# Tuning a helical minibinder against a putative lyase

The starting design is an 86-residue minibinder that lays its third helix across a putative lyase from Betaproteobacteria, with its second and fourth helices on either side. All structures and binding effects here come from computation, not experiment.

Target: MKSTIIRHHHTALICSDYTVSKKFYTEILGFTVLAEHYRAERLSYKLDLGIGQDYVLELFSFPNPPPRVSYPAEACGLRHIAFVVENPAAWREQLLQQNVVCEDLRVDEFTGKTFFFIRDPDDLPIEFYEV

Starting binder: QSEAAIRRSIDRIFRRLRKLGLLSPEDVRKFENARAKYDPDSFAFFLYMMARRLQRELPEGDEDAEIVREALRELRELIRELEEQQ

Structure prediction before any mutation:
């Protein structure tokens, strides 16, 4: 019997300030807390975040993590993460009201769909793309 | 200690940031609306996000940037203390 990849499960992130990042992802971006653990032997929090009940992000805190190499320096590895939203223009306005720095709304020339970027508290680029 | 004292601390930090001349009339209006809308820790986080935006707009080494960094440090500590009381 063969086995194959079925779907994406989650992406793990490291944050420099757990309290700030937890508020950013839950209160501004609206992710649901599925589980939260403190791991004393690693001096770290582990936060499991979902869209509704669908697990999508794992947030780790660690003591004094080195900062990421910020885009556009183009370091190898994960460049950004992306999520689907119903209406990027409306979502962008909501984020602006909460003092999130939002890049300009753009149109994908190949699909005709709109999208834009923000940065998380550690400068991770996050894309919001039209459903 | 009291919710009123916490809110006065947030207002004091806002006035310090406003003296930099970097906040628009729209920014002031958004802050006033947030004061009325949010509980203390969410209100502090609202101002934290506003200060983060200002930080991104300032060049490295600018003396206003140091004032913004100190405001961010104060707000992070306040938010952390409020969350720990839960």
């Amino acid at each position: 019997m063969k086995s194959t990849i079925i779907r994406h499960h989650h992406t793990a992130l490291i944050c420099s300030d757990y309290t700030v990042s937890k508020k950013f992802y839950t209160e501004i971006l609206g992710f649901t807390v599925l589980a939260e653990h403190y791991r004393a032997e690693r001096l770290s929090y582990k936060l499991d975040l979902g869209i509704g009940q669908d697990y999508v992000l794992e947030l780790f805190s660690f003591p004094n993590p080195p900062p990421r190499v910020s885009y556009p320096a183009e370091a190898c590895g994960l460049r950004h993460i992306a999520f689907v939203v119903e209406n990027p223009a409306a979502w962008r306005e909501q984020l602006l009201q909460q003092n999130v720095v939002c890049e300009d709304l753009r149109v994908d020339e190949f699909t005709g769909k709109t999208f834009f970027f923000i940065r998380d508290p550690d400068d991770l680029p996050i894309e919001f793309y039209e459903v | 200690q009291s919710e009123a004292a916490i809110r006065r601390s947030i207002d004091r930090i806002f006035r310090r940031l406003r003296k930099l001349g970097l906040l628009s009339p729209e920014d002031v209006r958004k802050f006033e609306n947030a004061r009325a809308k949010y509980d203390p820790d969410s209100f502090a986080f609202f101002l934290y996000m506003m200060a983060r935006r200002l930080q991104r707009e300032l060049p490295e080494g600018d003396e206003d940037a140091e004032i913004v960094r100190e405001a961010l440090r104060e707000l992070r500590e306040l938010i952390r203390e409020l969350e720990e009381q839960q």

On helix 3, the binder's F45, Y48 and M49 cover a largely hydrophobic patch formed by the target's V20, F24, I28 and V100. Further along, the binder's M50 and R53 meet target N99, and its R56 lies against target V101 and R119. Helix 2 reaches the target's L96, Q97 and N99 through K30. The binder's D41 and E83 form salt bridges with target K23, and its R76 forms one with target D17. Every edit below is to the binder.

## Helix 3 and its neighbours

With D41K, F46Y, R53Y and I79V, the binder is predicted to bind far less tightly than the starting design. No reliable pose emerges, so only the old contacts offer clues. D41K puts a positive charge where an acid paired with target K23, and R53Y replaces a hydrogen-bond partner of target N99. Either could be costly.

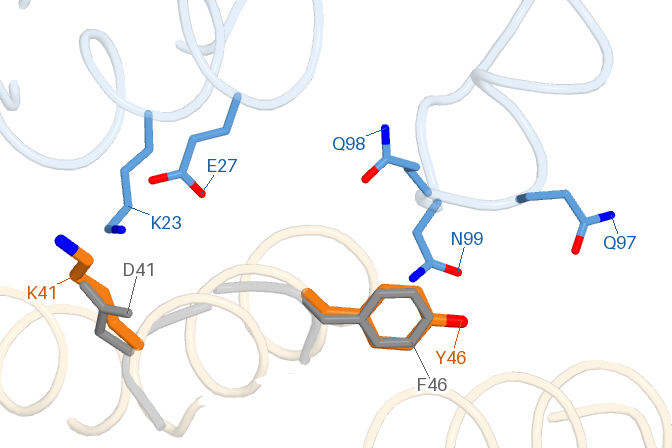
F46Y and D41K, laid onto the earlier pose near target K23, E27 and Q97 to N99, with old side chains gray, new ones orange and target residues blue. These views use one predicted model apiece and draw its polar contacts as dashes; the text follows the consensus of the predictions, so the two can differ.

Variant Y38Q, M50T, R56Y, R80S shows a large loss in predicted affinity. Q38 drops the tyrosine's hydrogen bond to target Q98, while T50 makes one to target N99. Y56 still touches target V101 but leaves R119. Removing an arginine from beside another might seem helpful, but any benefit is lost in this combination.

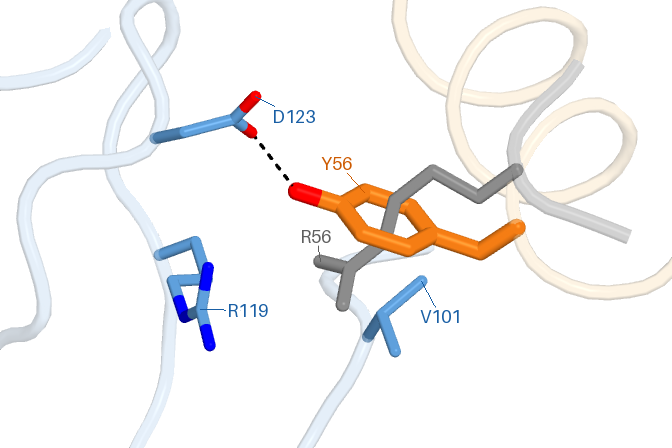
R56Y beside the target's V101, R119 and D123.

The pair F46Y and E83D roughly matches the running best in predicted binding and is not kept. The new hydroxyl on Y46 hydrogen-bonds to target N99, but the binder's K30 loses its contacts. The shorter D83 gives up the salt bridge to target K23 and rests against T19. Gains and losses may simply cancel.

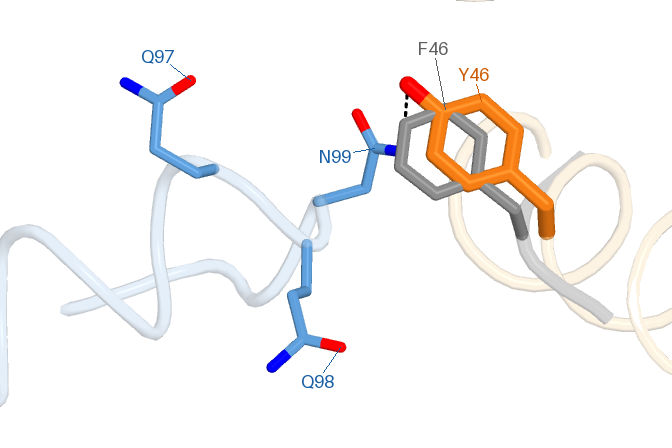
F46Y beside the target's Q97, Q98 and N99.

Applied together, L23V, F45L, R56W and E83D are predicted to be detrimental to binding. The binder's F45 spans target V20, K23, F24 and I28, whereas leucine loses V20 and F24 and picks up the charged E27. Poorer cover of the hydrophobic patch is a plausible cause, though W56 also loses contact with target R119.

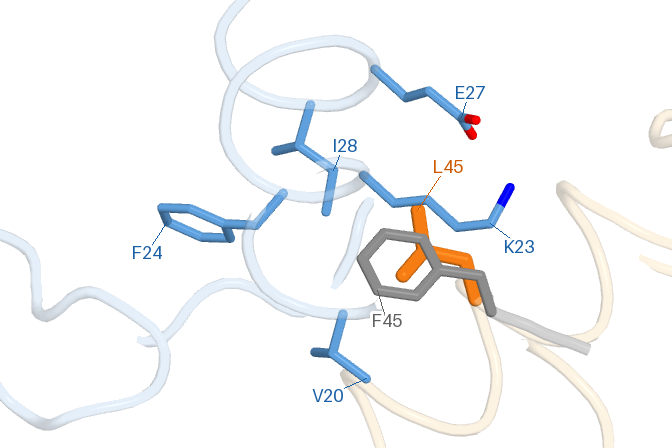
F45L against the target's V20, K23, F24, E27 and I28.

## The edges of the interface

K30Q with F46I likely disfavors complex formation strongly. The model cannot place this variant with any certainty. The binder's K30 had hydrogen-bonded to target N99 and the backbone of L96, which a shorter, neutral glutamine may not manage. F46 only grazed the target, but a β-branched isoleucine could unsettle helix 3.

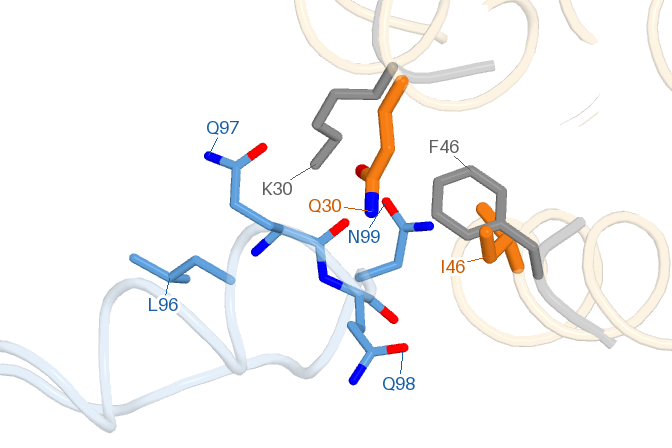
K30Q and F46I, laid onto the earlier pose near target L96 to N99.

R29Y, K30W, R52Y and R53Y appear to impair modelled binding severely, leaving no dependable pose. Four flexible, positive side chains become bulky aromatics. Two of them, K30 and R53, had hydrogen-bonded to target N99, and rings may fit that polar edge poorly.

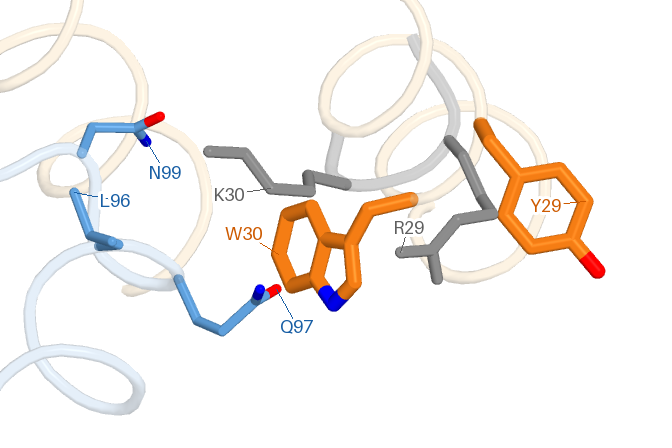
K30W and R29Y, laid onto the earlier pose near target L96, Q97 and N99.

With R29Y, M50E, R56H and I79E, the binder is expected to bind much less tightly. Its placement is again uncertain. Glutamates replace two nonpolar side chains that lay against target N99 and K23, and partly burying a charge is often expensive. Histidine also shortens the reach of position 56.

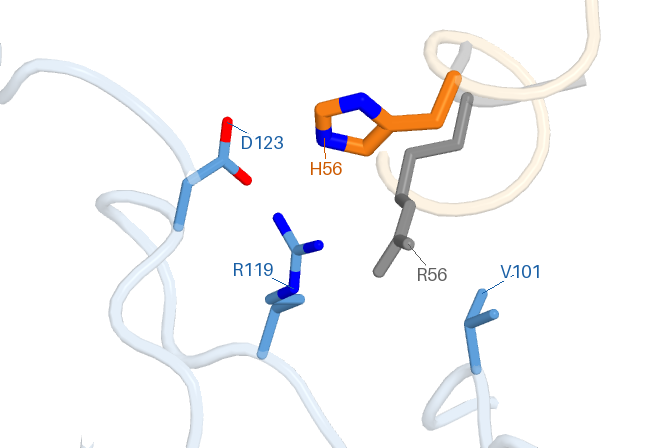
R56H, laid onto the earlier pose near target V101, R119 and D123.

Variant A36R, I79L brings a gain in predicted affinity and becomes the running best. R36 makes no lasting contact, and L79 leans on target K23 as isoleucine did. The binder's M49 adds a contact with target N99, while K30 loses its bond to N99 and E83 its salt bridge. These contacts do not clearly explain the gain; leucine's greater preference for helices may contribute.

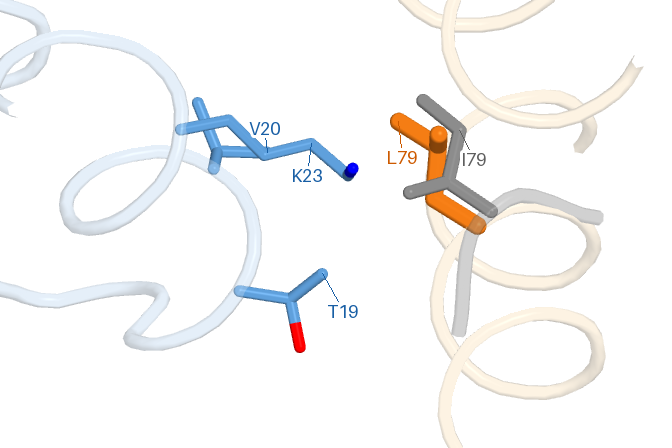
I79L beside the target's T19, V20 and K23.

The pair K30R and R56F falls far behind the new running best in predicted binding. No trustworthy pose is found. Arginine preserves the charge at position 30, whereas phenylalanine removes both charge and hydrogen bonding beside target V101, making it the more drastic chemical change.

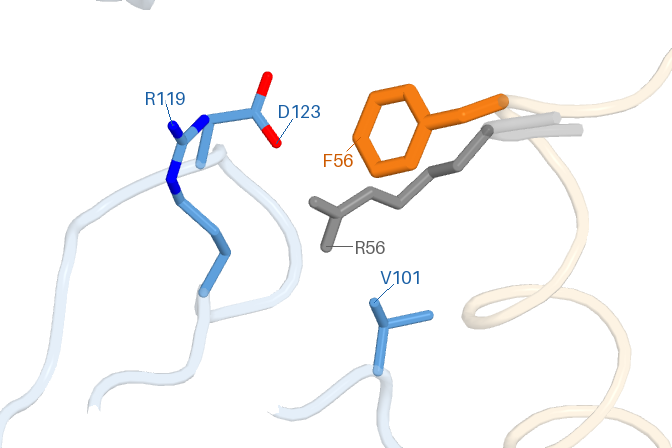
R56F, laid onto the earlier pose near target V101, R119 and D123.

Applied to the running best, K30R and L78Y are predicted to weaken binding. R30 stays against target Q97 and hydrogen-bonds to it, but loses the lysine's bond to the backbone of L96. Y78 has no persistent target contact, so it could matter through the binder's own packing. The two effects cannot be separated.

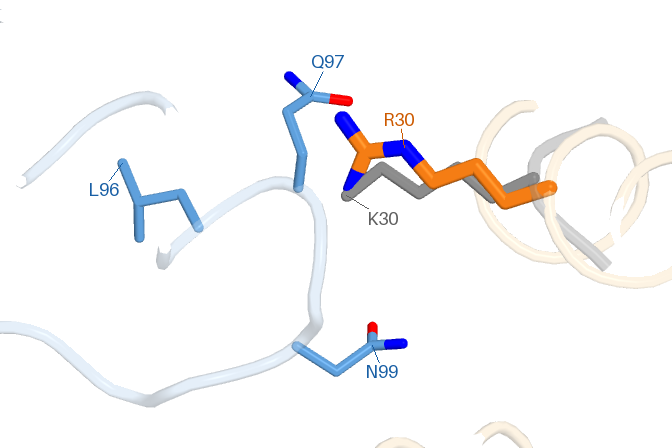
K30R beside the target's L96, Q97 and N99.

## Helix 3 at target K23 and V101

D41V, F45I, F46W and L79M likely disfavor complex formation by a wide margin. The resulting pose is unreliable. Three of the edits alter side chains around target K23: valine cannot form the salt bridge of D41, isoleucine offers less surface than F45, and methionine is floppier than L79.

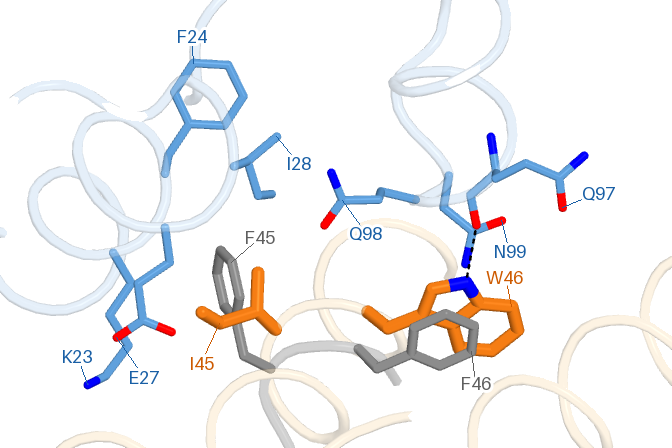
F45I and F46W near the target's K23, F24, E27, I28 and Q97 to N99.

S9A with R56F appears to reduce predicted binding sharply. The binder shifts on the target: F56 leaves target V101 and only brushes D123, and the binder's M50 comes away from target N99. Position 9 sits on helix 1 with no regular target contact, so suspicion falls mainly on the loss of R56.

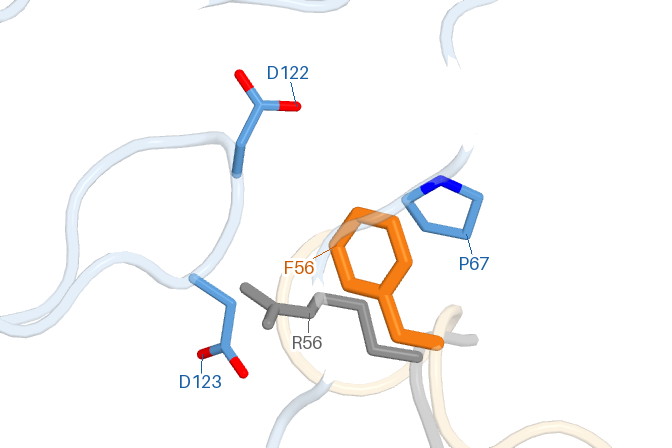
R56F, with the old binder laid onto the new pose, near target P67, D122 and D123.

## The rim from target Q97 to D123

With K30R, Y38K, R52K and E83D, the binder is predicted to bind more tightly, and all four edits are carried into the running best. R30 rests against target Q97 without the bond to L96, K38 makes no firm contact, and D83 only skims target T19. K52 gives up the arginine's hydrogen bond to the backbone of target P121.

The new contacts come from the binder's unedited R56, which now hydrogen-bonds to the backbone of target D120 and forms a salt bridge with D123. A smaller residue at 52, one helical turn away, may give it room, but no variant tests that edit alone.

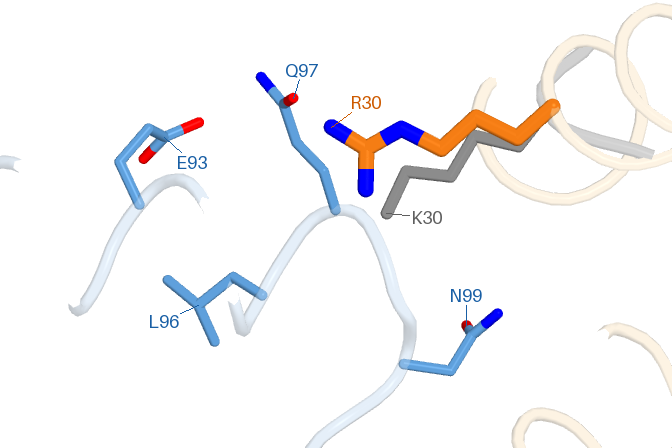
K30R beside the target's E93, L96, Q97 and N99.

Variant R30Y, Y48F, R76H, L79Q shows a steep drop in computed affinity. It finds no convincing pose. Histidine is short and mostly neutral, a poor substitute in the salt bridge between R76 and target D17. The other edits alter contacts with target Q97, V20 and K23, so the cause may be shared.

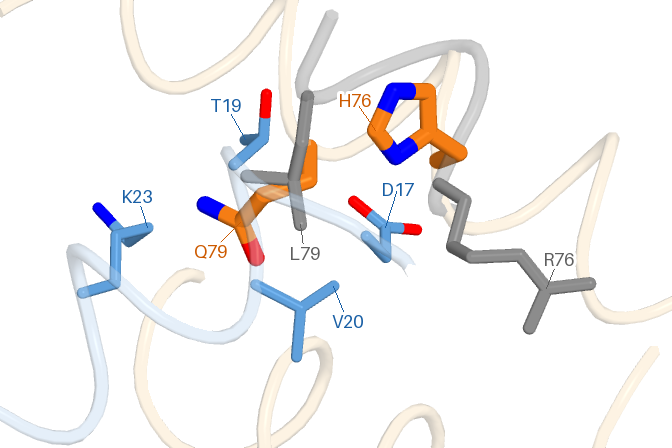
R76H and L79Q near the target's D17, T19, V20 and K23.

The pair R56F and E77R greatly underperforms the running best in predicted binding. F56 keeps the contact with target V101 but cannot bond to D120 or D123. Position 77 has no stable target contact before or after, which points to those lost polar interactions.

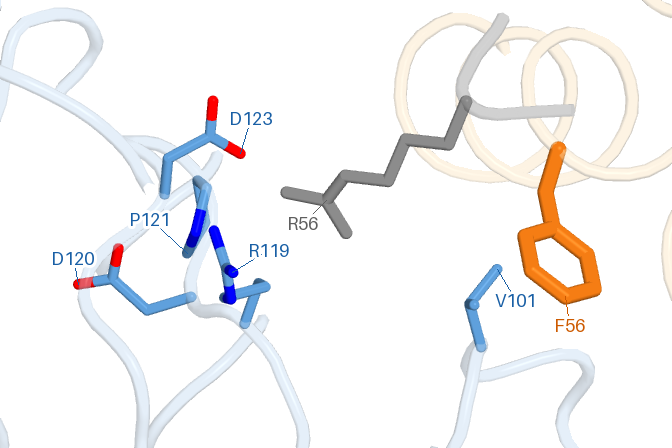
R56F beside the target's V101, R119, D120, P121 and D123.

Applied as a set, M49E, K52Y, R76K and D83E are predicted to be highly detrimental, and the pose becomes uncertain. The binder's M49 had nestled among target F24, I28, N99 and V100. A carboxylate in that mostly nonpolar hollow is the likeliest problem, although R76K also alters the partner of target D17.

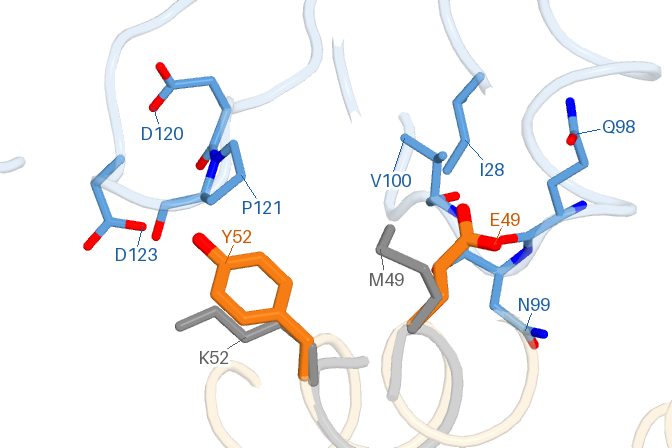
M49E and K52Y, laid onto the earlier pose near target I28, Q98 to V100, D120, P121 and D123.

## Outer positions and position 56

P40L with E77R likely leaves complex formation about unchanged, and neither edit is kept. Neither position holds a contact with the target, before or after. E77R looks tolerable here, which strengthens the case that R56F caused the loss when those two were paired.

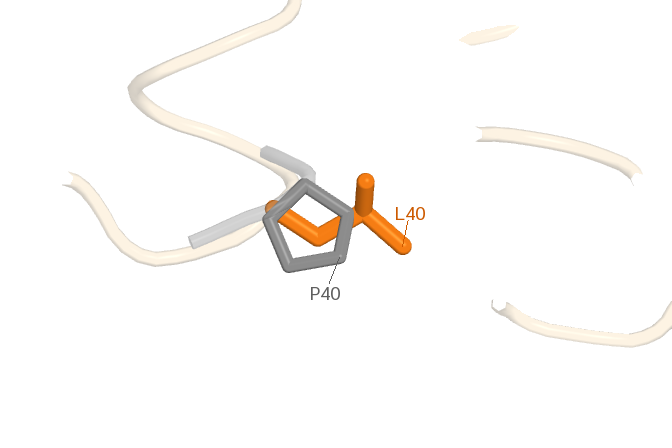
P40L, with no target residue close enough to be drawn.

R56F with E81L appears to impair predicted binding. Position 81 stays clear of the target, while F56 again touches target V101 and forfeits the bonds to D120 and D123. The loss is smaller than with E77R, for reasons the contacts do not reveal.

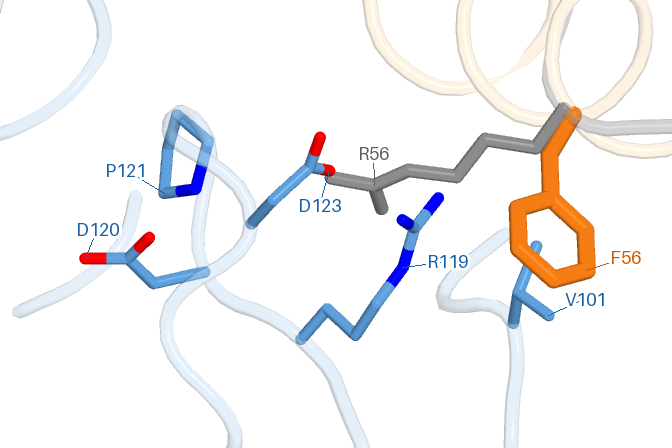
R56F near the target's V101, R119, D120, P121 and D123.

## What this target wants

The best design carries K30R, A36R, Y38K, R52K, I79L and E83D. Its predicted binding is far better than that of the starting design, and its interface is modelled with confidence.

Final binder: QSEAAIRRSIDRIFRRLRKLGLLSPEDVRRFENARRKKDPDSFAFFLYMMAKRLQRELPEGDEDAEIVREALRELRELLRELDEQQ

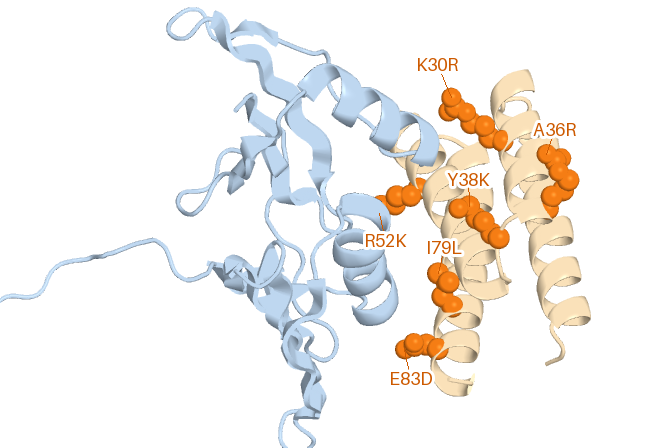
The whole final complex, with the target pale blue, the binder pale orange and side chains that differ from the start as orange spheres.

The predictions favor large hydrophobic side chains at the centre of helix 3: F45 and M49 over the target's F24 and I28, with Y48 against its V20 and M50 against its N99. On helix 4, leucine at 79 suits the nonpolar stem of target K23.

Around that core, they favor charged side chains with matching partners: the binder's D41 for target K23, R76 for D17, R53 for N99, and lysine or arginine at 30 beside Q97. The strongest case is for R56, whose stem lies along target V101 while its tip reaches D120 and D123. Every variant that puts a ring there loses predicted affinity.

The changes to avoid appear to be aromatics in place of those long basic residues, a smaller side chain at 45, acids at 49, 50 or 79, and removal of the acid at 41. Because the edits always come in groups, each of these preferences remains an inference.